Student: The target is a flavoprotein from Bacteroidales. Its site is a glutamate-rich helical surface beside an exposed strand, and the design is a 77-residue minibinder.

Target: MDGEHKQSNGLYDRLSRYDADEGVVIAYGSMYGNTEQMAEAIAAELSAQGIKNIVMHNVSKSHPSYIIADIFRYKGLIIGSPTYSNQIYPEIESLLSKILVRELKGRYLGYFGSFTWAGAAVKRLAEFAEKSKFELVGDPVEMKQAMTELNYVQSENLARAMSDRLKKDR

Starting binder: MARRTFTIVVDSSAEKVSVYVYLDGRRVFTKSIERARNVPVTFDVDISDDDDELEIRFAERDGYHYNGTTIVRIPLQ

Predicted complex (target, then binder):
């Protein structure tokens, strides 16, 4: 008779309080594979640093509701975008708006971008970082066209900064 | 300083494995392989007498899930 009154609300309670698990969502837009390469380099370093929960979403392939759910679940968020027609990638722009509308708090943020002509993606991500009030970790990474050796080092430094910040909460 | 050739065989159930090779912390080789089934990977590294360790990382990904990174360290002395 009383079984229904004893039902646990653990997951819903954590989400409703904006508590989040240790982990990182890497959400990226990719046109030619360059931002995906950087996202993968970041993930590999996070894993090498001992972060267990790493989820990678290509914003053109994952339904936005799944991306948002993981962003609510994990403390770390790293967003990467190419520059498309002198603007941030459209699906990344849409994601940023969805995050802001939900007024999510208490996330650690890193970002990266690529460009051929002008770095509009990183500029827009910097504006999002300010509006979101998330705690920025590391230095944003900006890649001209393709990954260079310097870009790999920068990606690994961003990942280490995120890992170090997450580990402070342990 | 001597150039040495290494061959590893990559066999992984993951959809994608990325191989990163470091010589005393400096990245010297990268390759990504989809659905690697006993794939030989060969790379050359210029090794000096002061280099102590080759580190090979295998980063495995299944779609949007990152499975993990396995690290193998090979002493050079």
């Amino acid at each position: 008779m009383d079984g229904e009154h004893k039902q646990s609300n653990g997951l819903y309670d954590r989400l409703s309080r904006y508590d989040a698990d240790e982990g990182v969502v890497i959400a990226y837009g990719s046109m030619y594979g360059n931002t995906e390469q950087m996202a993968e380099a970041i993930a590999a370093e996070l894993s090498a640093q001992g972060i267990k929960n790493i989820v990678m979403h290509n914003v053109s392939k994952s339904h936005p509701s799944y991306i948002i759910a993981d962003i609510f679940r994990y403390k770390g968020l790293i967003i990467g975008s190419p520059t498309y027609s002198n603007q941030i990638y459209p699906e990344i722009e849409s994601l940023l708006s969805k995050i802001l509308v939900r007024e999510l708090k208490g996330r650690y943020l890193g970002y990266f971008g690529s460009f051929t002509w002008a770095g509009a993606a990183v500029k827009r991500l910097a504006e999002f970082a300010e509006k979101s009030k998330f705690e920025l970790v590391g230095d944003p990474v900006e890649m001209k066209q393709a990954m260079t050796e310097l870009n790999y080092v920068q990606s690994e430094n961003l990942a280490r900064a995120m890992s170090d910040r997450l580990k402070k909460d342990r | 300083m001597a150039r040495r050739t290494f061959t590893i065989v990559v066999d992984s159930s993951a959809e994608k494995v990325s191989v990163y090779v470091y010589l005393d912390g400096r990245r010297v080789f990268t390759k990504s392989i989809e659905r690697a089934r006993n794939v030989p990977v060969t790379f050359d590294v210029d090794i000096s007498d002061d280099d102590d360790e080759l580190e090979i990382r295998f980063a495995e990904r299944d779609g949007y899930h990152y499975n993990g990174t396995t690290i193998v360290r090979i002493p050079l002395q």

Tutor: All structures and binding effects here come from a prediction model, not from experiments. Each substitution is made in the binder, on the template, meaning the best design so far.

Student: How do lysine 16 to arginine, tyrosine 66 to glutamate and threonine 69 to lysine look for binding?

Tutor: Poor; predicted binding deteriorates sharply, with no reliable placement. In the template, strand residue Tyr66 covers the target's Ala43, Ala44, Ser47 and Ile54, while Thr69 hydrogen-bonds to Ser47. Charges may suit this largely nonpolar patch badly, even though arginine could preserve Lys16's salt bridge to target Glu40.

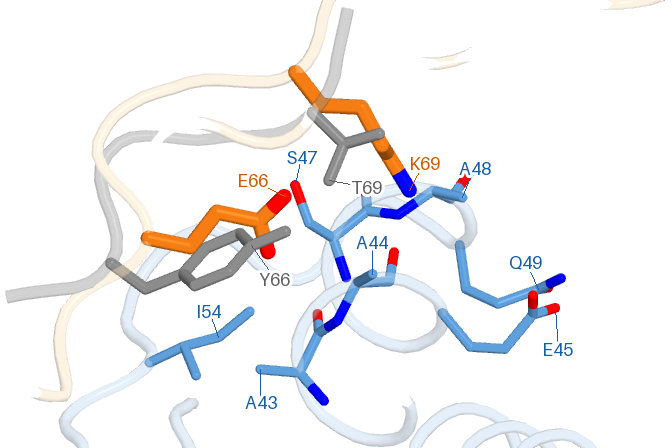
Tyrosine 66 to glutamate and threonine 69 to lysine, overlaid on the template's pose near Ala44, Ser47 and Ile54, with old side chains gray, new ones orange and target residues blue. Throughout, dashed lines are the polar contacts of just the one model drawn; the text counts only contacts that most of the models share.

Student: Predict the effect of arginine 27 to glutamine, glycine 63 to tryptophan and tyrosine 66 to tryptophan on complex formation.

Tutor: It is predicted to be strongly disfavoured, and the binder's position becomes uncertain. Glutamine cannot keep Arg27's salt bridge to target Glu149, and the tryptophans, one in a loop grazing target Met56, may be too bulky.

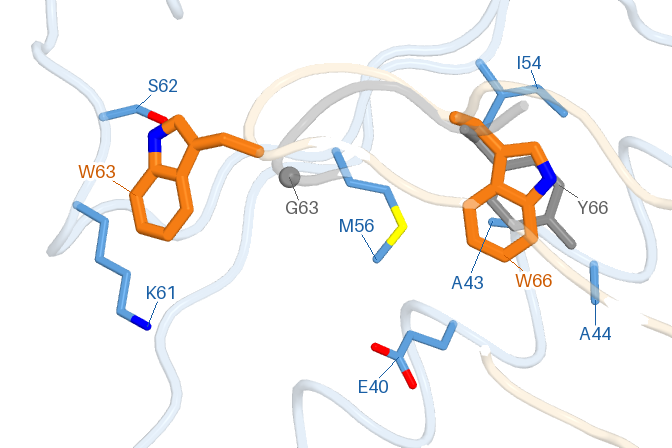
Tyrosine 66 and glycine 63 to tryptophan, near target Ala43, Ile54 and Met56.

Student: With arginine 27 to isoleucine, arginine 57 to lysine and threonine 69 to phenylalanine, does it hold on as well?

Tutor: No, far less well in the model, which finds no convincing arrangement. Lysine might retain Arg57's pairing with target Glu45, but the bridge to target Glu149 and Thr69's hydroxyl are both sacrificed.

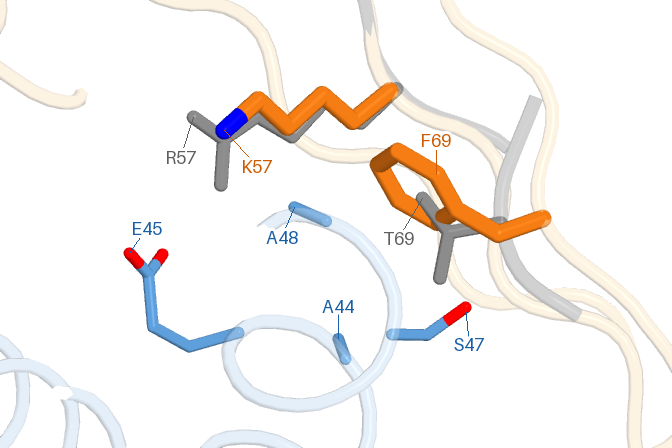
Arginine 57 to lysine and threonine 69 to phenylalanine, overlaid on the template's pose near target Glu45 and Ser47.

Student: What happens to affinity with serine 18 to isoleucine, tyrosine 64 to arginine and threonine 69 to leucine?

Tutor: Predicted affinity rises, and this variant becomes the template. Ile18 rests against target Glu40, which serine only brushed. Leu69 trades hydrogen bonds for packing against target Ser47 and Ala48, while loop residue Arg64 keeps tyrosine's contacts with target Met56 and His57.

Binder Lys16 gains a bridge to target Glu36 but stops packing against Glu40. Binder Tyr66 loses its backbone bond to target Ile54, and Ile71 leaves target Ala48. Better nonpolar coverage may outweigh these losses, though no substitution is isolated.

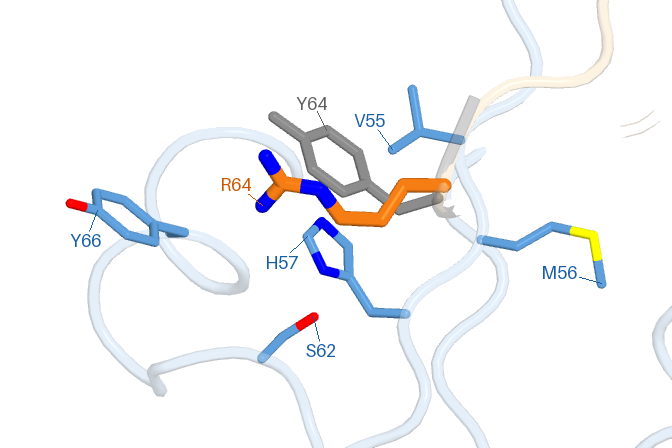
Tyrosine 64 to arginine, near target Met56 and His57.

Student: How do tyrosine 66 to isoleucine, asparagine 67 to leucine and leucine 69 to valine look?

Tutor: Much worse for predicted binding, with no dependable docking. Asn67 has no lasting target contact, but the other two strand positions do, and shortening both may leave the target's alanines poorly covered.

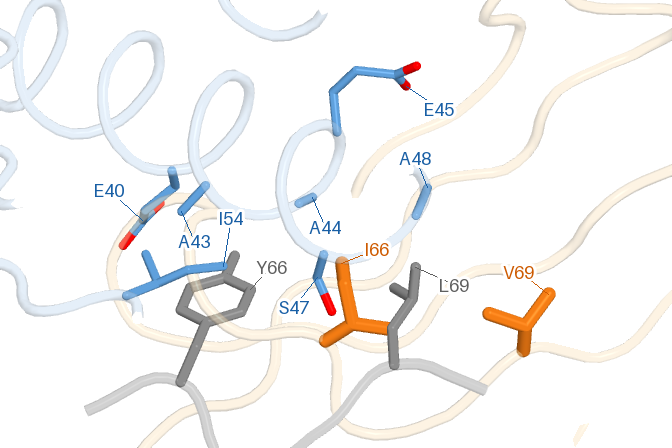
Tyrosine 66 to isoleucine and leucine 69 to valine, overlaid on the template's pose near target Ala43, Ser47 and Ala48.

Student: What is predicted for the complex with isoleucine 18 to alanine, tyrosine 22 to glutamate and arginine 61 to methionine?

Tutor: Its formation is heavily disfavoured, and no clear geometry emerges. Arg61, on a strand, bridges target Glu36 and Glu40 and hydrogen-bonds to Tyr28, which methionine cannot replicate. Glutamate could repel Tyr22's partner, target Glu156, and alanine offers less packing at 18.

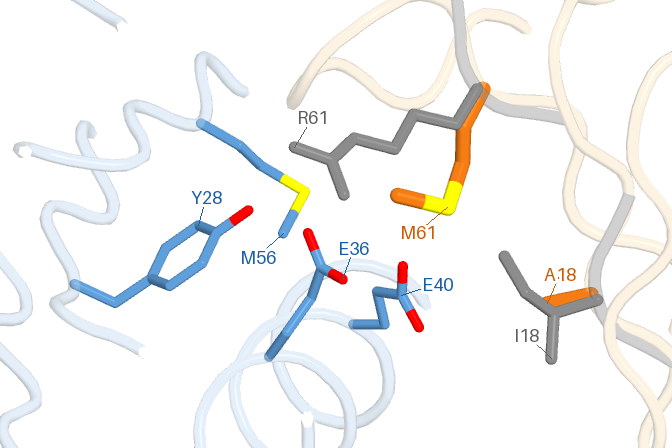
Arginine 61 to methionine and isoleucine 18 to alanine, overlaid on the template's pose near target Tyr28, Glu36 and Glu40.

Student: Does it hold on as well with isoleucine 18 to valine, tyrosine 20 to glutamate and alanine 59 to isoleucine?

Tutor: No, the predicted hold is far weaker and the placement unreliable. Tyr20 lies against target Ala44, which Ala59 just reaches. Swapping that ring for a negative charge beside an acidic helix is a plausible cause.

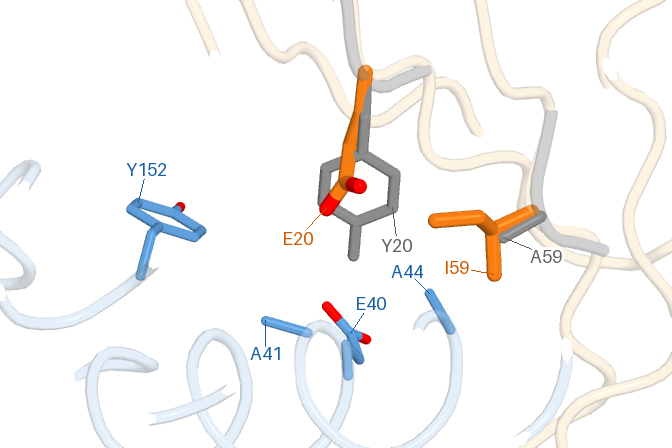
Tyrosine 20 to glutamate and alanine 59 to isoleucine, overlaid on the template's pose near target Glu40 and Ala44.

Student: What happens to affinity with tyrosine 22 to lysine, arginine 61 to asparagine and arginine 64 to leucine?

Tutor: Computed affinity falls steeply. Lys22 forms a salt bridge with target Glu156 but sits near the like-charged Arg160. Asn61 loses arginine's polar network and only grazes target Met56. Leu64 keeps the backbone bond to Met56 but leaves target His57.

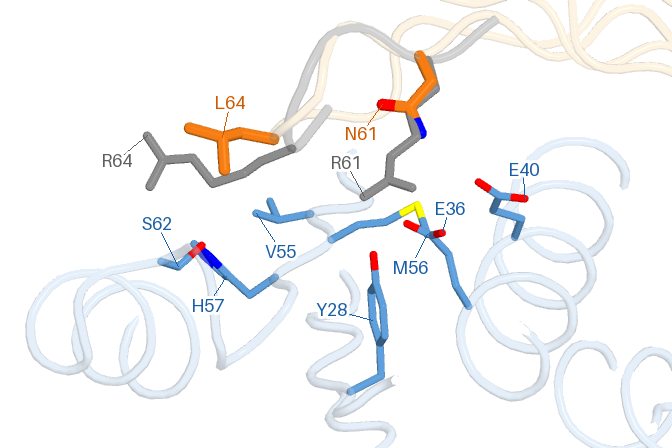
Arginine 64 to leucine and arginine 61 to asparagine, near target Glu36, Glu40, Met56 and His57.

Student: How do tyrosine 22 to tryptophan, arginine 27 to alanine and tyrosine 66 to phenylalanine look?

Tutor: Very poor; modelled binding deteriorates, leaving no trustworthy fit. The aromatic swaps seem conservative, but remove hydroxyls, including Tyr22's beside target Glu156. Alanine cannot replace Arg27 against target Glu149 and Tyr152.

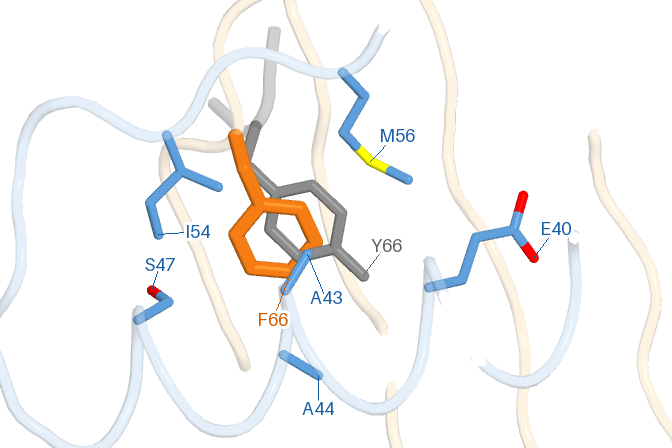
Tyrosine 66 to phenylalanine, near target Ala43, Ala44 and Ile54.

Student: Predict complex formation with tyrosine 20 to isoleucine, alanine 59 to glutamate and leucine 69 to methionine.

Tutor: It is expected to be strongly disfavoured, with the orientation unresolved. Around target Ala44, the binder loses a ring and gains a charge that nearby glutamates may repel. Methionine's effect cannot be separated.

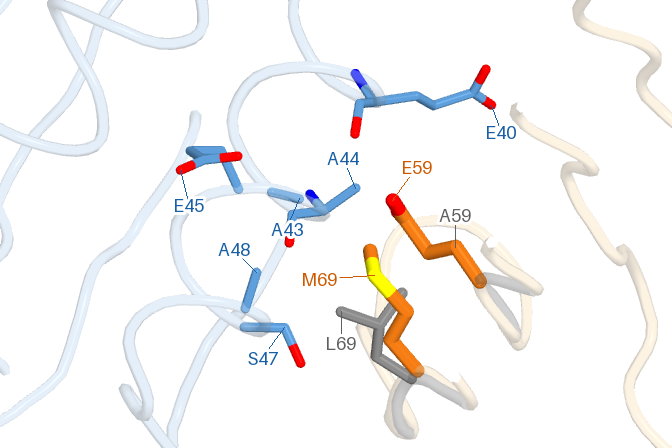
Leucine 69 to methionine and alanine 59 to glutamate, overlaid on the template's pose near target Glu40, Ala44 and Ala48.

Student: With arginine 61 to glutamate, arginine 64 to leucine and leucine 69 to isoleucine, is the hold maintained?

Tutor: No, it is predicted to weaken greatly. The binder shifts, Glu61 faces target Glu40, and binder Lys16 loses target Glu36. Leu64 keeps its contacts, and Ile69 even adds packing on target Ala44 and a backbone hydrogen bond to Ser47, so the charge reversal is the likeliest cause.

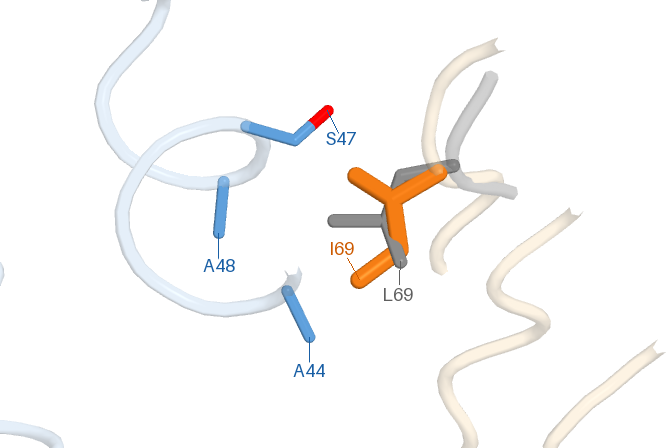
Leucine 69 to isoleucine, near target Ala44, Ser47 and Ala48.

Student: What happens to affinity with serine 32 to valine, arginine 61 to methionine and arginine 64 to glutamate?

Tutor: Predicted affinity drops sharply, without a credible binding arrangement. Ser32 makes no consistent contact, so removing two positive charges and adding a negative one against this acidic target seems the better explanation.

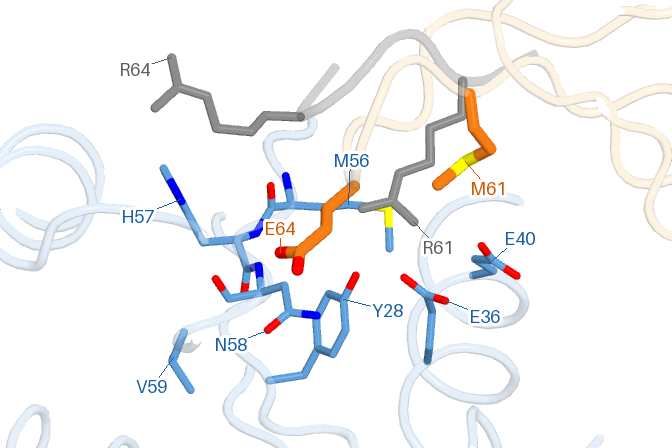
Arginine 64 to glutamate and arginine 61 to methionine, overlaid on the template's pose near target Glu36, Glu40 and His57.

Student: How do tyrosine 22 to tryptophan, arginine 61 to lysine and arginine 64 to glutamine look?

Tutor: Poor again; computed binding is far worse and the placement doubtful. Lysine keeps the charge but may not engage target Tyr28, Glu36 and Glu40 together, as arginine's forked tip does. The other substitutions could also disturb contacts with target Glu156 and His57.

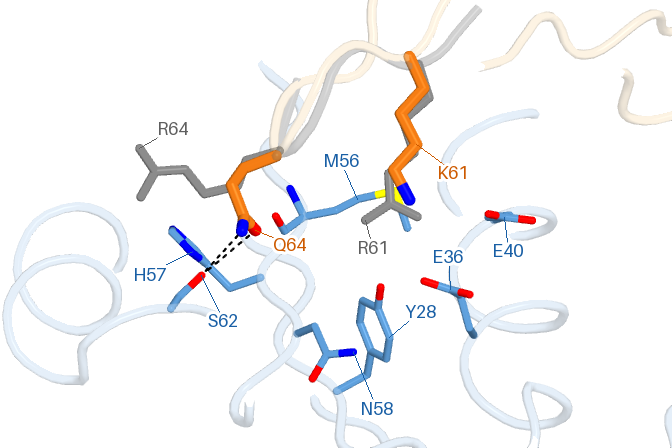
Arginine 64 to glutamine and arginine 61 to lysine, near target Tyr28, Glu36, Glu40 and His57.

Student: Predict complex formation with lysine 16 to glutamate, serine 32 to aspartate and arginine 64 to leucine.

Tutor: The model strongly disfavours it and cannot place the binder reliably. Lys16 bridges target Glu36 and Glu40, so glutamate there probably turns attraction into repulsion. Both other substitutions make the binder more negative still.

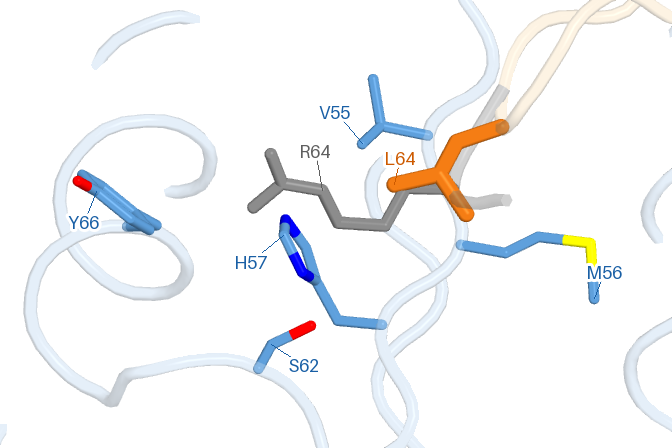
Arginine 64 to leucine, near target Met56 and His57.

Student: Does it hold on as well with alanine 59 to leucine, tyrosine 66 to isoleucine and asparagine 67 to leucine?

Tutor: Yes, and far better by prediction, so all three are kept. Leu59 packs against target Ala44, which alanine scarcely reached. Ile66 gives up Ala44, keeps target Ala43 and Ile54, and adds Met56. Leu67 makes no steady contact, while binder Tyr20 gains packing and a hydrogen bond to the backbone at target Ala41.

The same substitutions at 66 and 67 fared badly alongside Val69 and Ala59. Leucine at 59 may cover what tyrosine vacates, or keeping Leu69 may matter, or both.

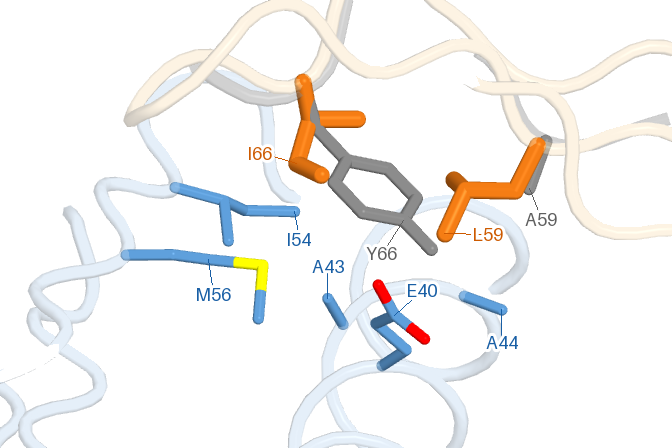
Tyrosine 66 to isoleucine and alanine 59 to leucine, near target Ala43, Ala44, Ile54 and Met56.

Student: Which design is best overall?

Tutor: That one, with a confidently modelled interface and far better predicted binding than the start. It carries Ile18, Leu59, Arg64, Ile66, Leu67 and Leu69.

Final binder: MARRTFTIVVDSSAEKVIVYVYLDGRRVFTKSIERARNVPVTFDVDISDDDDELEIRFLERDGRHILGLTIVRIPLQ

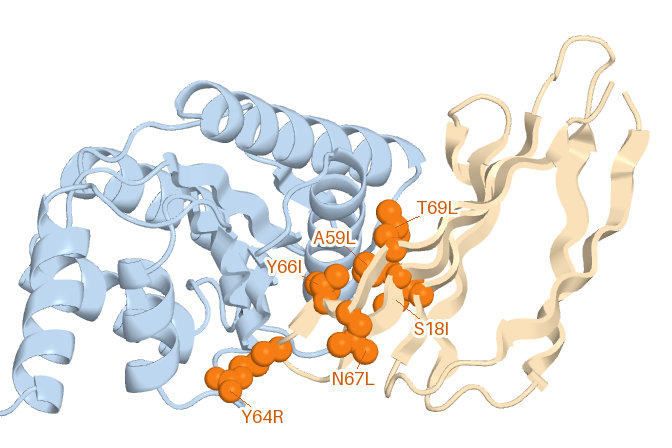
The final complex, with the target pale blue, the binder pale orange and substituted side chains as orange spheres.

Student: What does this target want from a binder?

Tutor: The predictions favour a nonpolar centre ringed by positive charge. Binder Leu59, Ile66 and Leu69 cover the target's Ala43, Ala44, Ala48 and Ile54, with Ile18 and Tyr20 packing alongside. Binder Lys16 and Arg61 pair with target Glu36 and Glu40, Arg57 with Glu45, and Arg27 with Glu149. Binder Tyr22 hydrogen-bonds to target Glu156, and position 64 bonds through its backbone to target Met56.

Substitutions always came in groups, so individual preferences are inferences. Still, the predictions argue against acidic side chains on the binding face, charges over the nonpolar patch, and replacing the binder's Tyr20, Tyr22, Arg27 or Arg61.